# Nanobody substitutions at the surface of SpoVG

The target was SpoVG, a putative bacterial septation protein, and the binder was a nanobody (VHH).

Target sequence: MQITDVKIRKVATEGRMKALASITLDHEFVVHDLRIIEGSSGLFVAMPSKRTPEGIFRDIAHPINGEMRQKVEAAVLETYSNMDVEILDPQHVSYGTHE

Starting nanobody: QVQLVETGGGLVQAGGSLRLSCAASGNIDDIYFIGWFRQAPGKQRELVAAIIVDGSLLYADSVKGRFTISRDNTKGSVYLQMNSLKPEDTAVYYCAAQDIYRLPLGEVYWGRGTQVTVSS

Predicted starting complex, target first:
């Protein structure tokens, strides 16, 4: 199962929630409302969740193994990182990365 | 890895006010939501108010307009200002926080609770 698209919208807050994300799987299935959150160990990709009748949150769509978890996280965070270095005006841009 | 300590409970007359405090410590940057639940005798525990990681606030319908949740951004403390108290608000009030790391299961951390009693 491949991540075939990632869309990200940054949130304009100073809090630990940095962005919302959507992923498309195999060009055929989309998952909305992934959240990029700054935790104590760096950025974390939280899965979409809903509030239970008890008032806590549970994930409604999530990877079921570590390999798929890593694939989703890598795709989302790579896309997020590219937004941070995106060139807005070539005449004013400093190129800080090369790989 | 989060510890929660409630203070501020007590006995108050109907129509009065009370302020609950929750001191959160430990990995507080790992919290998805933090807030207040209550449990009256013979009732299920219910959400009262919470602050979500995106900054949004949740309130039970029964407390809207009377209760206000707030947070001290520098200390990780969370407050519940309870105004226009009614006998129906009598319960043990728990501070609770839910971890951002819910895969495969995250944790919900609970305080020990503080009693609020509203006399008629």
């Amino acid at each position: 199962m491949q991540i075939t698209d990632v869309k990200i919208r940054k949130v304009a807050t100073e809090g630990r929630m940095k962005a919302l994300a959507s992923i498309t799987l195999d060009h055929e299935f989309v998952v909305h409302d992934l959240r990029i959150i700054e935790g104590s160990s760096g950025l974390f990709v939280a899965m979409p969740s809903k509030r239970t009748p008890e008032g806590i949150f549970r994930d409604i769509a999530h990877p079921i193994n570590g390999e798929m978890r890593q694939k989703v996280e890598a795709a989302v965070l790579e896309t997020y990182s590219n937004m941070d270095v995106e060139i807005l005006d070539p005449q004013h841009v400093s190129y800080g990365t090369h790989e | 890895q989060v510890q929660l300590v409630e203070t501020g409970g007590g006995l108050v007359q109907a129509g009065g006010s009370l302020r609950l405090s929750c001191a959160a410590s430990g990995n507080i940057d790992d919290i998805y939501f933090i807030g207040w639940f209550r449990q009256a005798p013979g009732k299920q525990r219910e959400l009262v108010a919470a602050i979500i990681v995106d900054g949004s606030l949740l309130y039970a319908d029964s407390v809207k307009g009377r209760f206000t949740i707030s947070r001290d951004n520098t200390k990780g403390s969370v407050y519940l200002q309870m105004n226009s108290l009614k006998p129906e608000d009598t319960a043990v009030y728990y501070c609770a926080a839910q971890d951002i790391y819910r895969l495969p299961l995250g944790e919900v951390y609970w305080g020990r609770g503080t009693q609020v009693t509203v006399s008629s």

The site lay mainly on target strands bearing Arg35, Ile37, Phe44, Ile56, Phe57 and Asp59, with Arg16, Met17 and Ser40 in loops and Arg69 in a helix. All structures and binding outcomes here were computed by a prediction model, and none was measured. Numbering is sequential along each chain, not by an antibody scheme. Each design made substitutions in the incumbent, the best binder so far, and was compared with it.

## CDR1 and CDR3 along the site

The design with D29E and Y101P came out behind in the prediction. In CDR1, Glu29 kept a backbone hydrogen bond to target Arg16 but lost Asp29's salt bridge. In CDR3, Pro101 traded the tyrosine's contact with target Phe44 for a backbone hydrogen bond to Arg69. Either loss could have mattered.

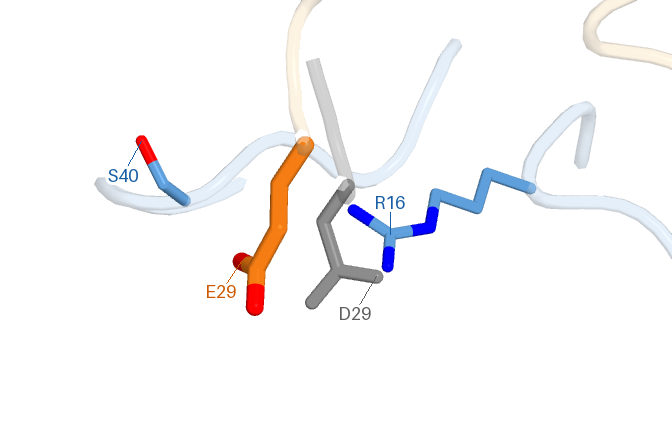
D29E beside target Arg16 and Ser40, with the old side chain gray, the new one orange and target residues blue. In every panel, a dashed line is a polar contact in that particular model; only those that persist from model to model count as bonds in the text.

L103D, in CDR3, fell far behind. Leu103 had rested against target His62 and Arg69, and with aspartate the model could not place the binder reliably. Despite the nearby positive charge, this spot probably needed a larger, nonpolar side chain.

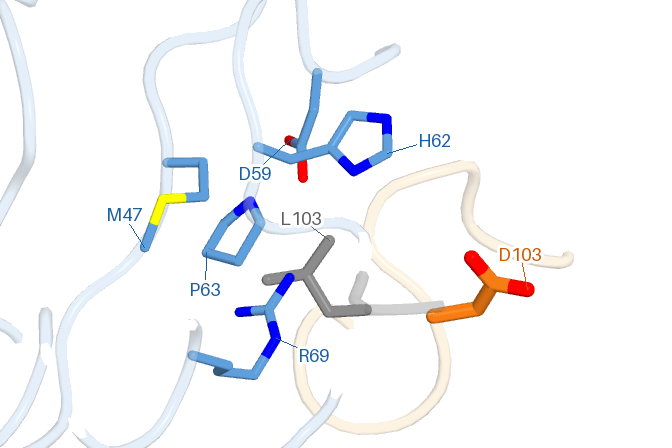
L103D with target Asp59, His62 and Arg69.

Y32D with R102V also finished far behind, with no dependable placement. Tyr32 in CDR1 had hydrogen-bonded to target Arg35 and covered Ile37 and Phe57, whereas Arg102 in CDR3 had no consistent partner. Losing the ring was the likelier cause, although the pairing left that unproven.

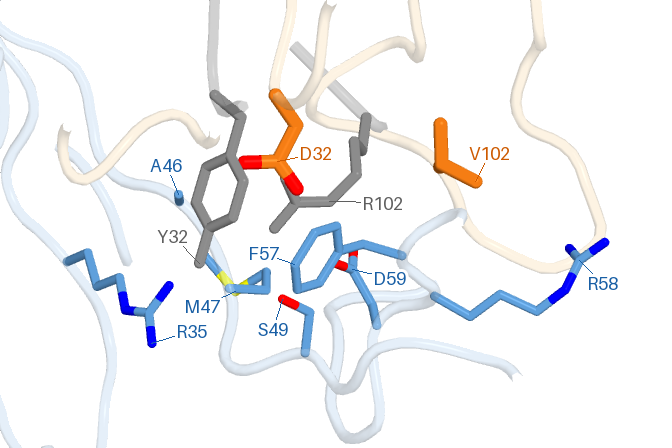
Y32D and R102V with target Arg35, Ser49, Phe57 and Asp59.

The prediction put F33R, in CDR1, about level with the incumbent, which stayed. Phe33 had touched target Ile56, while Arg33 lay against Phe57. Arginine's long side chain apparently offered a comparable surface.

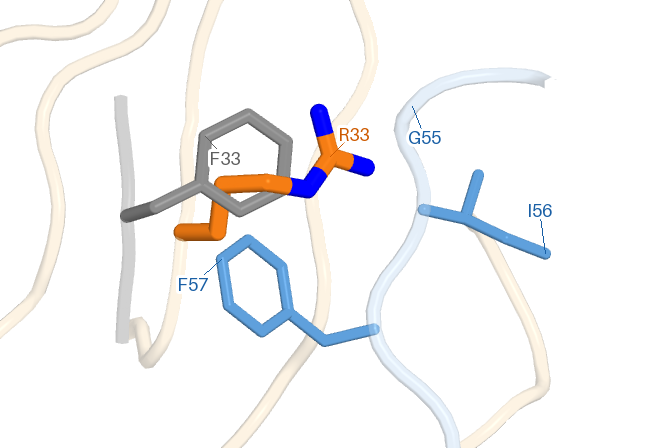
F33R with target Gly55, Ile56 and Phe57.

## The loops facing Ile37 and Arg16

V53S, in CDR2, came out far behind. Val53 had met target Ile37, and the serine variant had no reliable binding position. A small hydroxyl group was presumably a poor replacement in this hydrophobic contact.

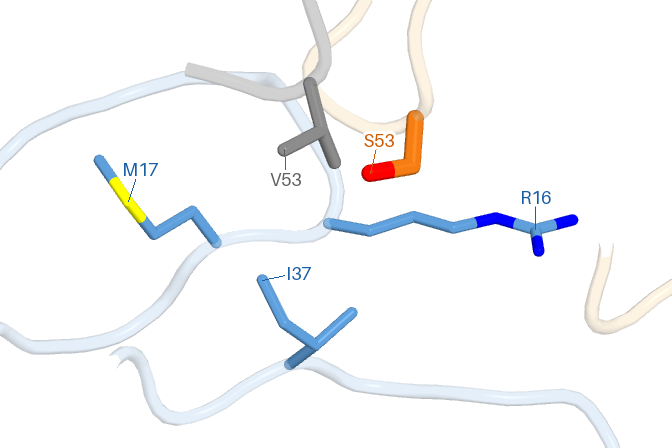
V53S with target Arg16, Met17 and Ile37.

Y32P likewise trailed by a wide margin and could not be placed with confidence. Proline removed the ring that had met target Ile37 and Phe57 and the hydroxyl available to Arg35. It may also have distorted CDR1, but both replacements of Tyr32 were consistent with a need for the tyrosine.

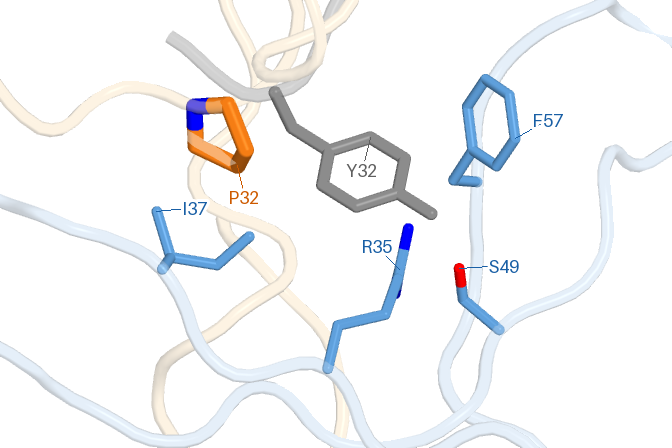
Y32P with target Arg35, Ile37 and Phe57.

D29Q with R102Y came out roughly even and was not kept. Gln29 retained the backbone bond to target Arg16 without the salt bridge, and Tyr102, like the arginine, found no regular partner. Binder Leu103 left target Arg69 for Phe57 and Asp59, perhaps offsetting the loss.

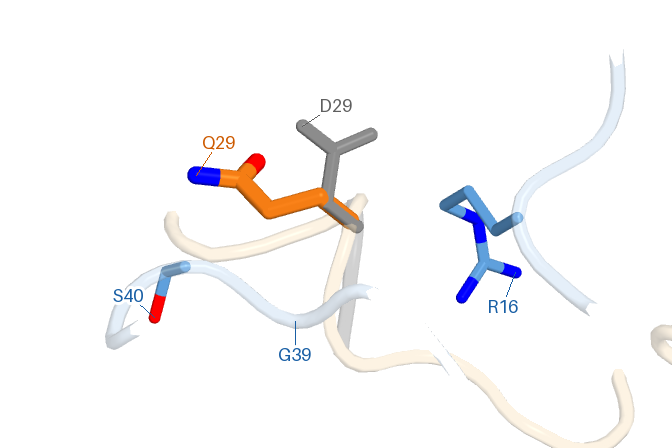
D29Q with target Arg16, Gly39 and Ser40.

## CDR2 and CDR3 around Met17, Phe44 and Phe57

Combining D54L with Y101F left the design far behind. Asp54 in CDR2 had touched target Met17, and Tyr101 had touched Phe44. Both replacements removed polar groups, but the complex was too uncertain to show which mattered.

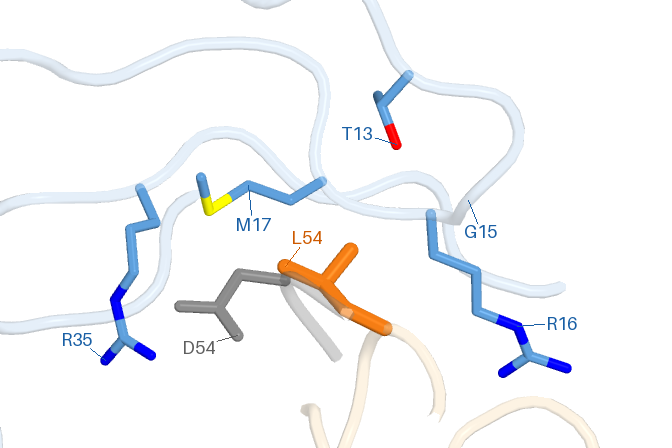
D54L with target Arg16, Met17 and Arg35.

L58I, in CDR2, came out far ahead in the prediction and became the incumbent. Ile58 contacted target Arg51 and Phe57 just as leucine had, so its contacts did not explain the gain. Branching closer to the backbone may have steadied the binder's strand.

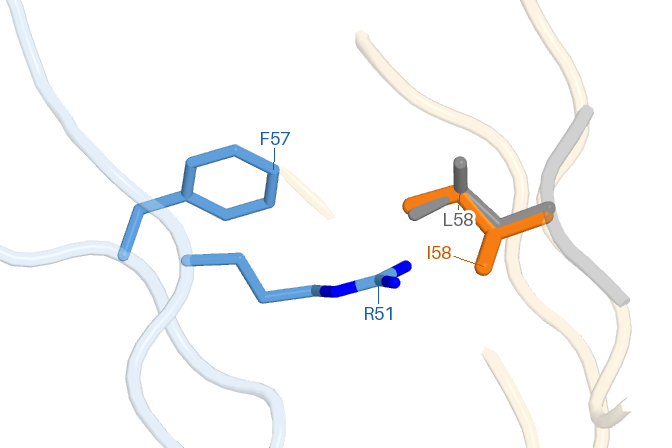
L58I with target Arg51 and Phe57.

On this new background, Y101L fell behind. Tyr101 had lain against target Phe44, but leucine made no lasting contact, suggesting that a flat ring fitted better. The incumbent's salt bridge from binder Asp54 to target Arg35 also disappeared, as did a hydrogen bond from binder Arg102 to target Ser49.

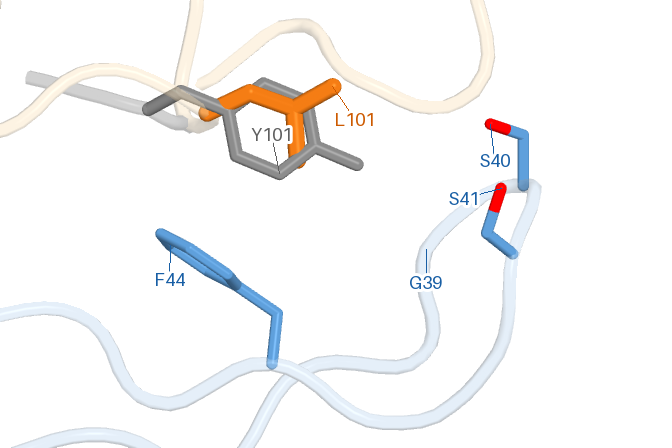
Y101L with target Ser40, Ser41 and Phe44.

Q98V with R102N, both in CDR3, ended far behind, with no trustworthy arrangement. Gln98 had touched target Phe57 and hydrogen-bonded to its backbone. In this incumbent, Arg102 also touched Phe57, hydrogen-bonded to Ser49 and the Met47 backbone, and formed a salt bridge with Asp59. Valine lacked the amide, and asparagine the reach and charge.

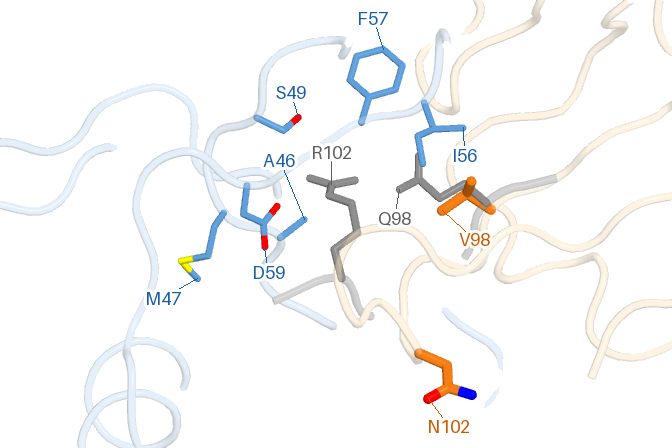
Q98V and R102N, laid onto the earlier design's pose, with target Met47, Ser49, Phe57 and Asp59.

The design carrying D29Q and Q98Y was also far behind and lacked a reliable placement. Asp29 had contacted target Arg16 and Ser40. Because D29Q had been tolerated in an earlier pair, suspicion fell on losing Gln98's hydrogen bond to Phe57, although the backgrounds differed.

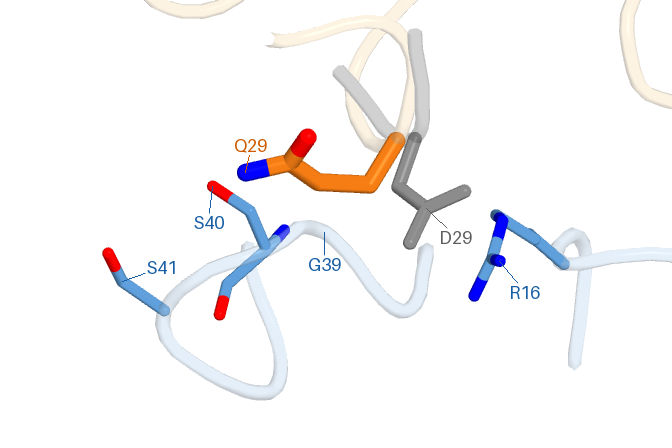
D29Q, laid onto the earlier design's pose, with target Arg16 and Ser40.

R102L alone came out far behind. Leucine still touched target Phe57 but lost the bonds to Met47, Ser49 and Asp59, and new contacts from binder Leu103 did not compensate. Arginine's polar network probably mattered once formed, which would explain why tyrosine was tolerated when that network was absent.

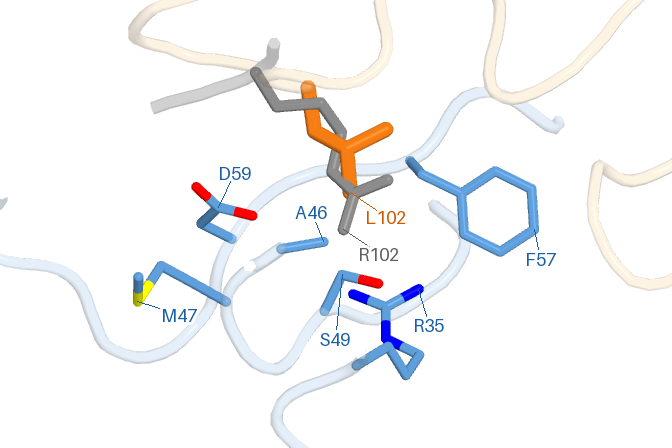
R102L with target Met47, Ser49, Phe57 and Asp59.

I31L with Y101H moved ahead in the prediction, and both joined Ile58 in the incumbent. In CDR1, Ile31 had lacked a steady partner, whereas the Leu31 backbone hydrogen-bonded to target Arg16. His101 kept a ring against Phe44. Binder Asn27 and Asp30 gained packing against target Ser40, while Asp54 lost its salt bridge. The credit could not be divided between the substitutions.

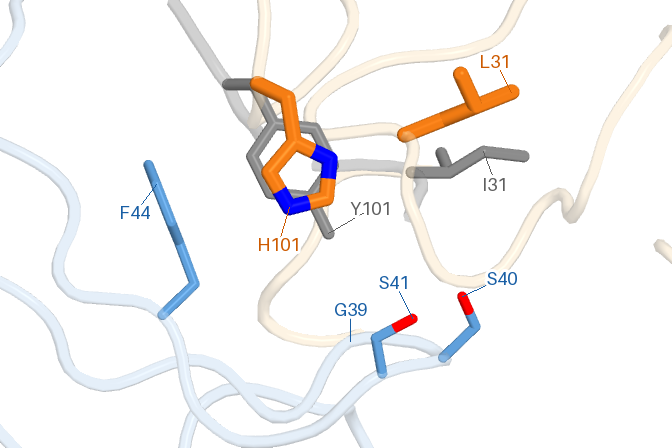
I31L and Y101H with target Ser40, Ser41 and Phe44.

I52L with L103S landed far behind. In CDR2, Leu52 touched target Phe57 as isoleucine had. Ser103 hydrogen-bonded to Arg69 but gave up leucine's packing against that residue and Phe44. This echoed L103D in suggesting a need for nonpolar bulk, though I52L may have contributed.

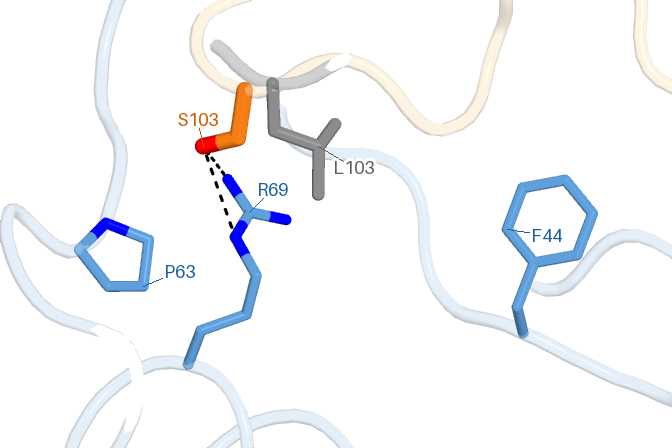
L103S with target Phe44, Pro63 and Arg69.

## CDR1 and CDR2 at the target's loops

D30I, in CDR1, came out far behind. Asp30 had hydrogen-bonded to both the side chain and backbone of target Ser40, whereas isoleucine only grazed Phe44. The exposed loop seemed to need a hydrogen-bond acceptor, which a hydrocarbon side chain could not supply.

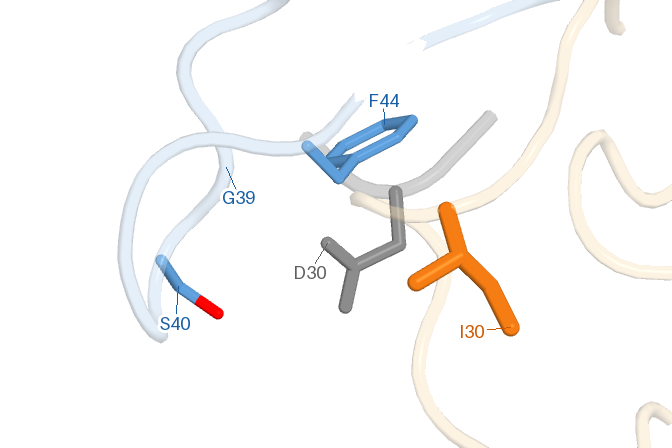
D30I with target Gly39, Ser40 and Phe44.

The prediction placed D29E with D54G behind the incumbent. Glu29 again lost the salt bridge to target Arg16, and Gly54 hardly reached Met17. Binder Val53 also lost a backbone hydrogen bond to Arg16, possibly because glycine loosened CDR2. Neither substitution was isolated.

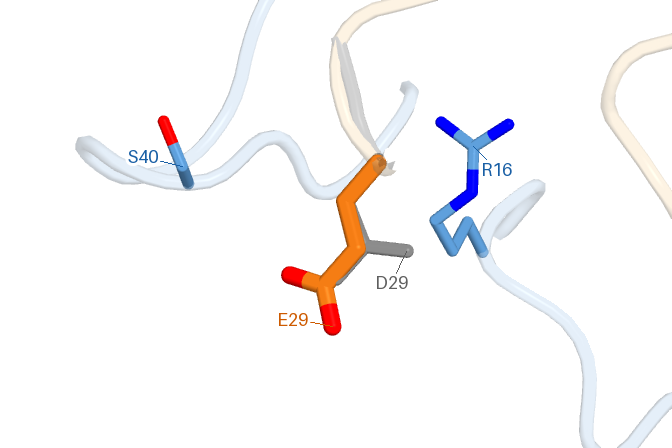
D29E with target Arg16 and Ser40.

L31V finished far behind. Leu31's backbone bond to target Arg16 vanished, and binder Asn27, Tyr32 and Leu103 lost contact with target Ser40, Ile37 and Phe44, respectively. Valine, like the original isoleucine, branches next to the backbone, so the effect probably ran through the shape of CDR1.

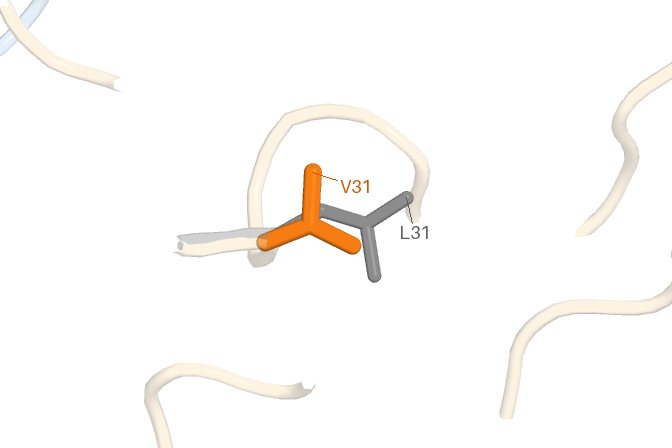
L31V, with no target residue close enough to be drawn.

D54Y came out behind. Tyrosine touched target Met17 as aspartate had, leaving the decline unexplained by contacts. A short, polar residue may simply have suited this CDR2 turn near the target's arginines.

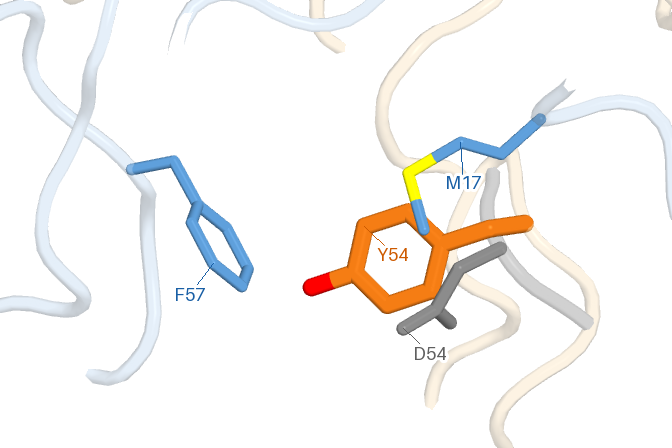
D54Y with target Met17 and Phe57.

## The resulting interface

The best design carried I31L, L58I and Y101H. It came out far ahead of the start in the prediction, with a confidently modelled interface.

Final nanobody: QVQLVETGGGLVQAGGSLRLSCAASGNIDDLYFIGWFRQAPGKQRELVAAIIVDGSLIYADSVKGRFTISRDNTKGSVYLQMNSLKPEDTAVYYCAAQDIHRLPLGEVYWGRGTQVTVSS

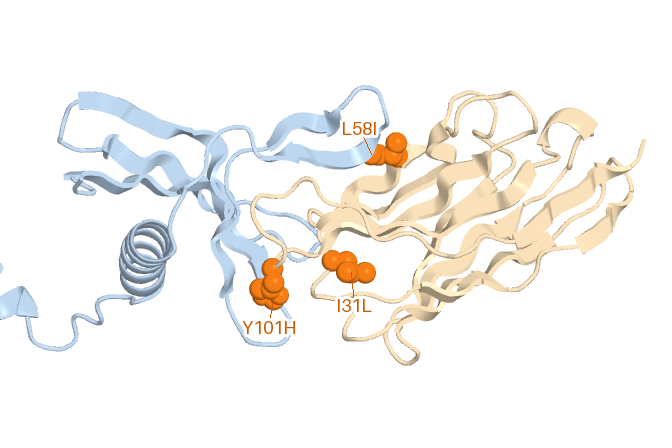
The whole final complex, with the target pale blue, the binder pale orange and side chains that differ from the start as orange spheres.

The predictions favored nonpolar cover for the target's strands: binder Tyr32 over Ile37 and Phe57, Val53 on Ile37, and Leu103 against Phe44 and Arg69. Isoleucine was preferred to leucine at binder position 58, beside target Arg51. A ring with a polar group appeared to suit position 101, against target Phe44, while position 33 accepted phenylalanine or arginine.

Around that core, the predictions favored binder Asp30 for hydrogen bonds to target Ser40 and Leu31 for an apparent role in shaping CDR1. Arg102 was worth retaining, although its contacts varied between models and were not steady in the final one. Asp54 was preferred to tyrosine, and Gln98 and Asp29 were supported only by paired substitutions, the latter weakly.

The changes to avoid were small polar residues at binder positions 53 and 103, loss of the ring at 32, valine at 31, and aliphatic replacements at 30, 101 and 102.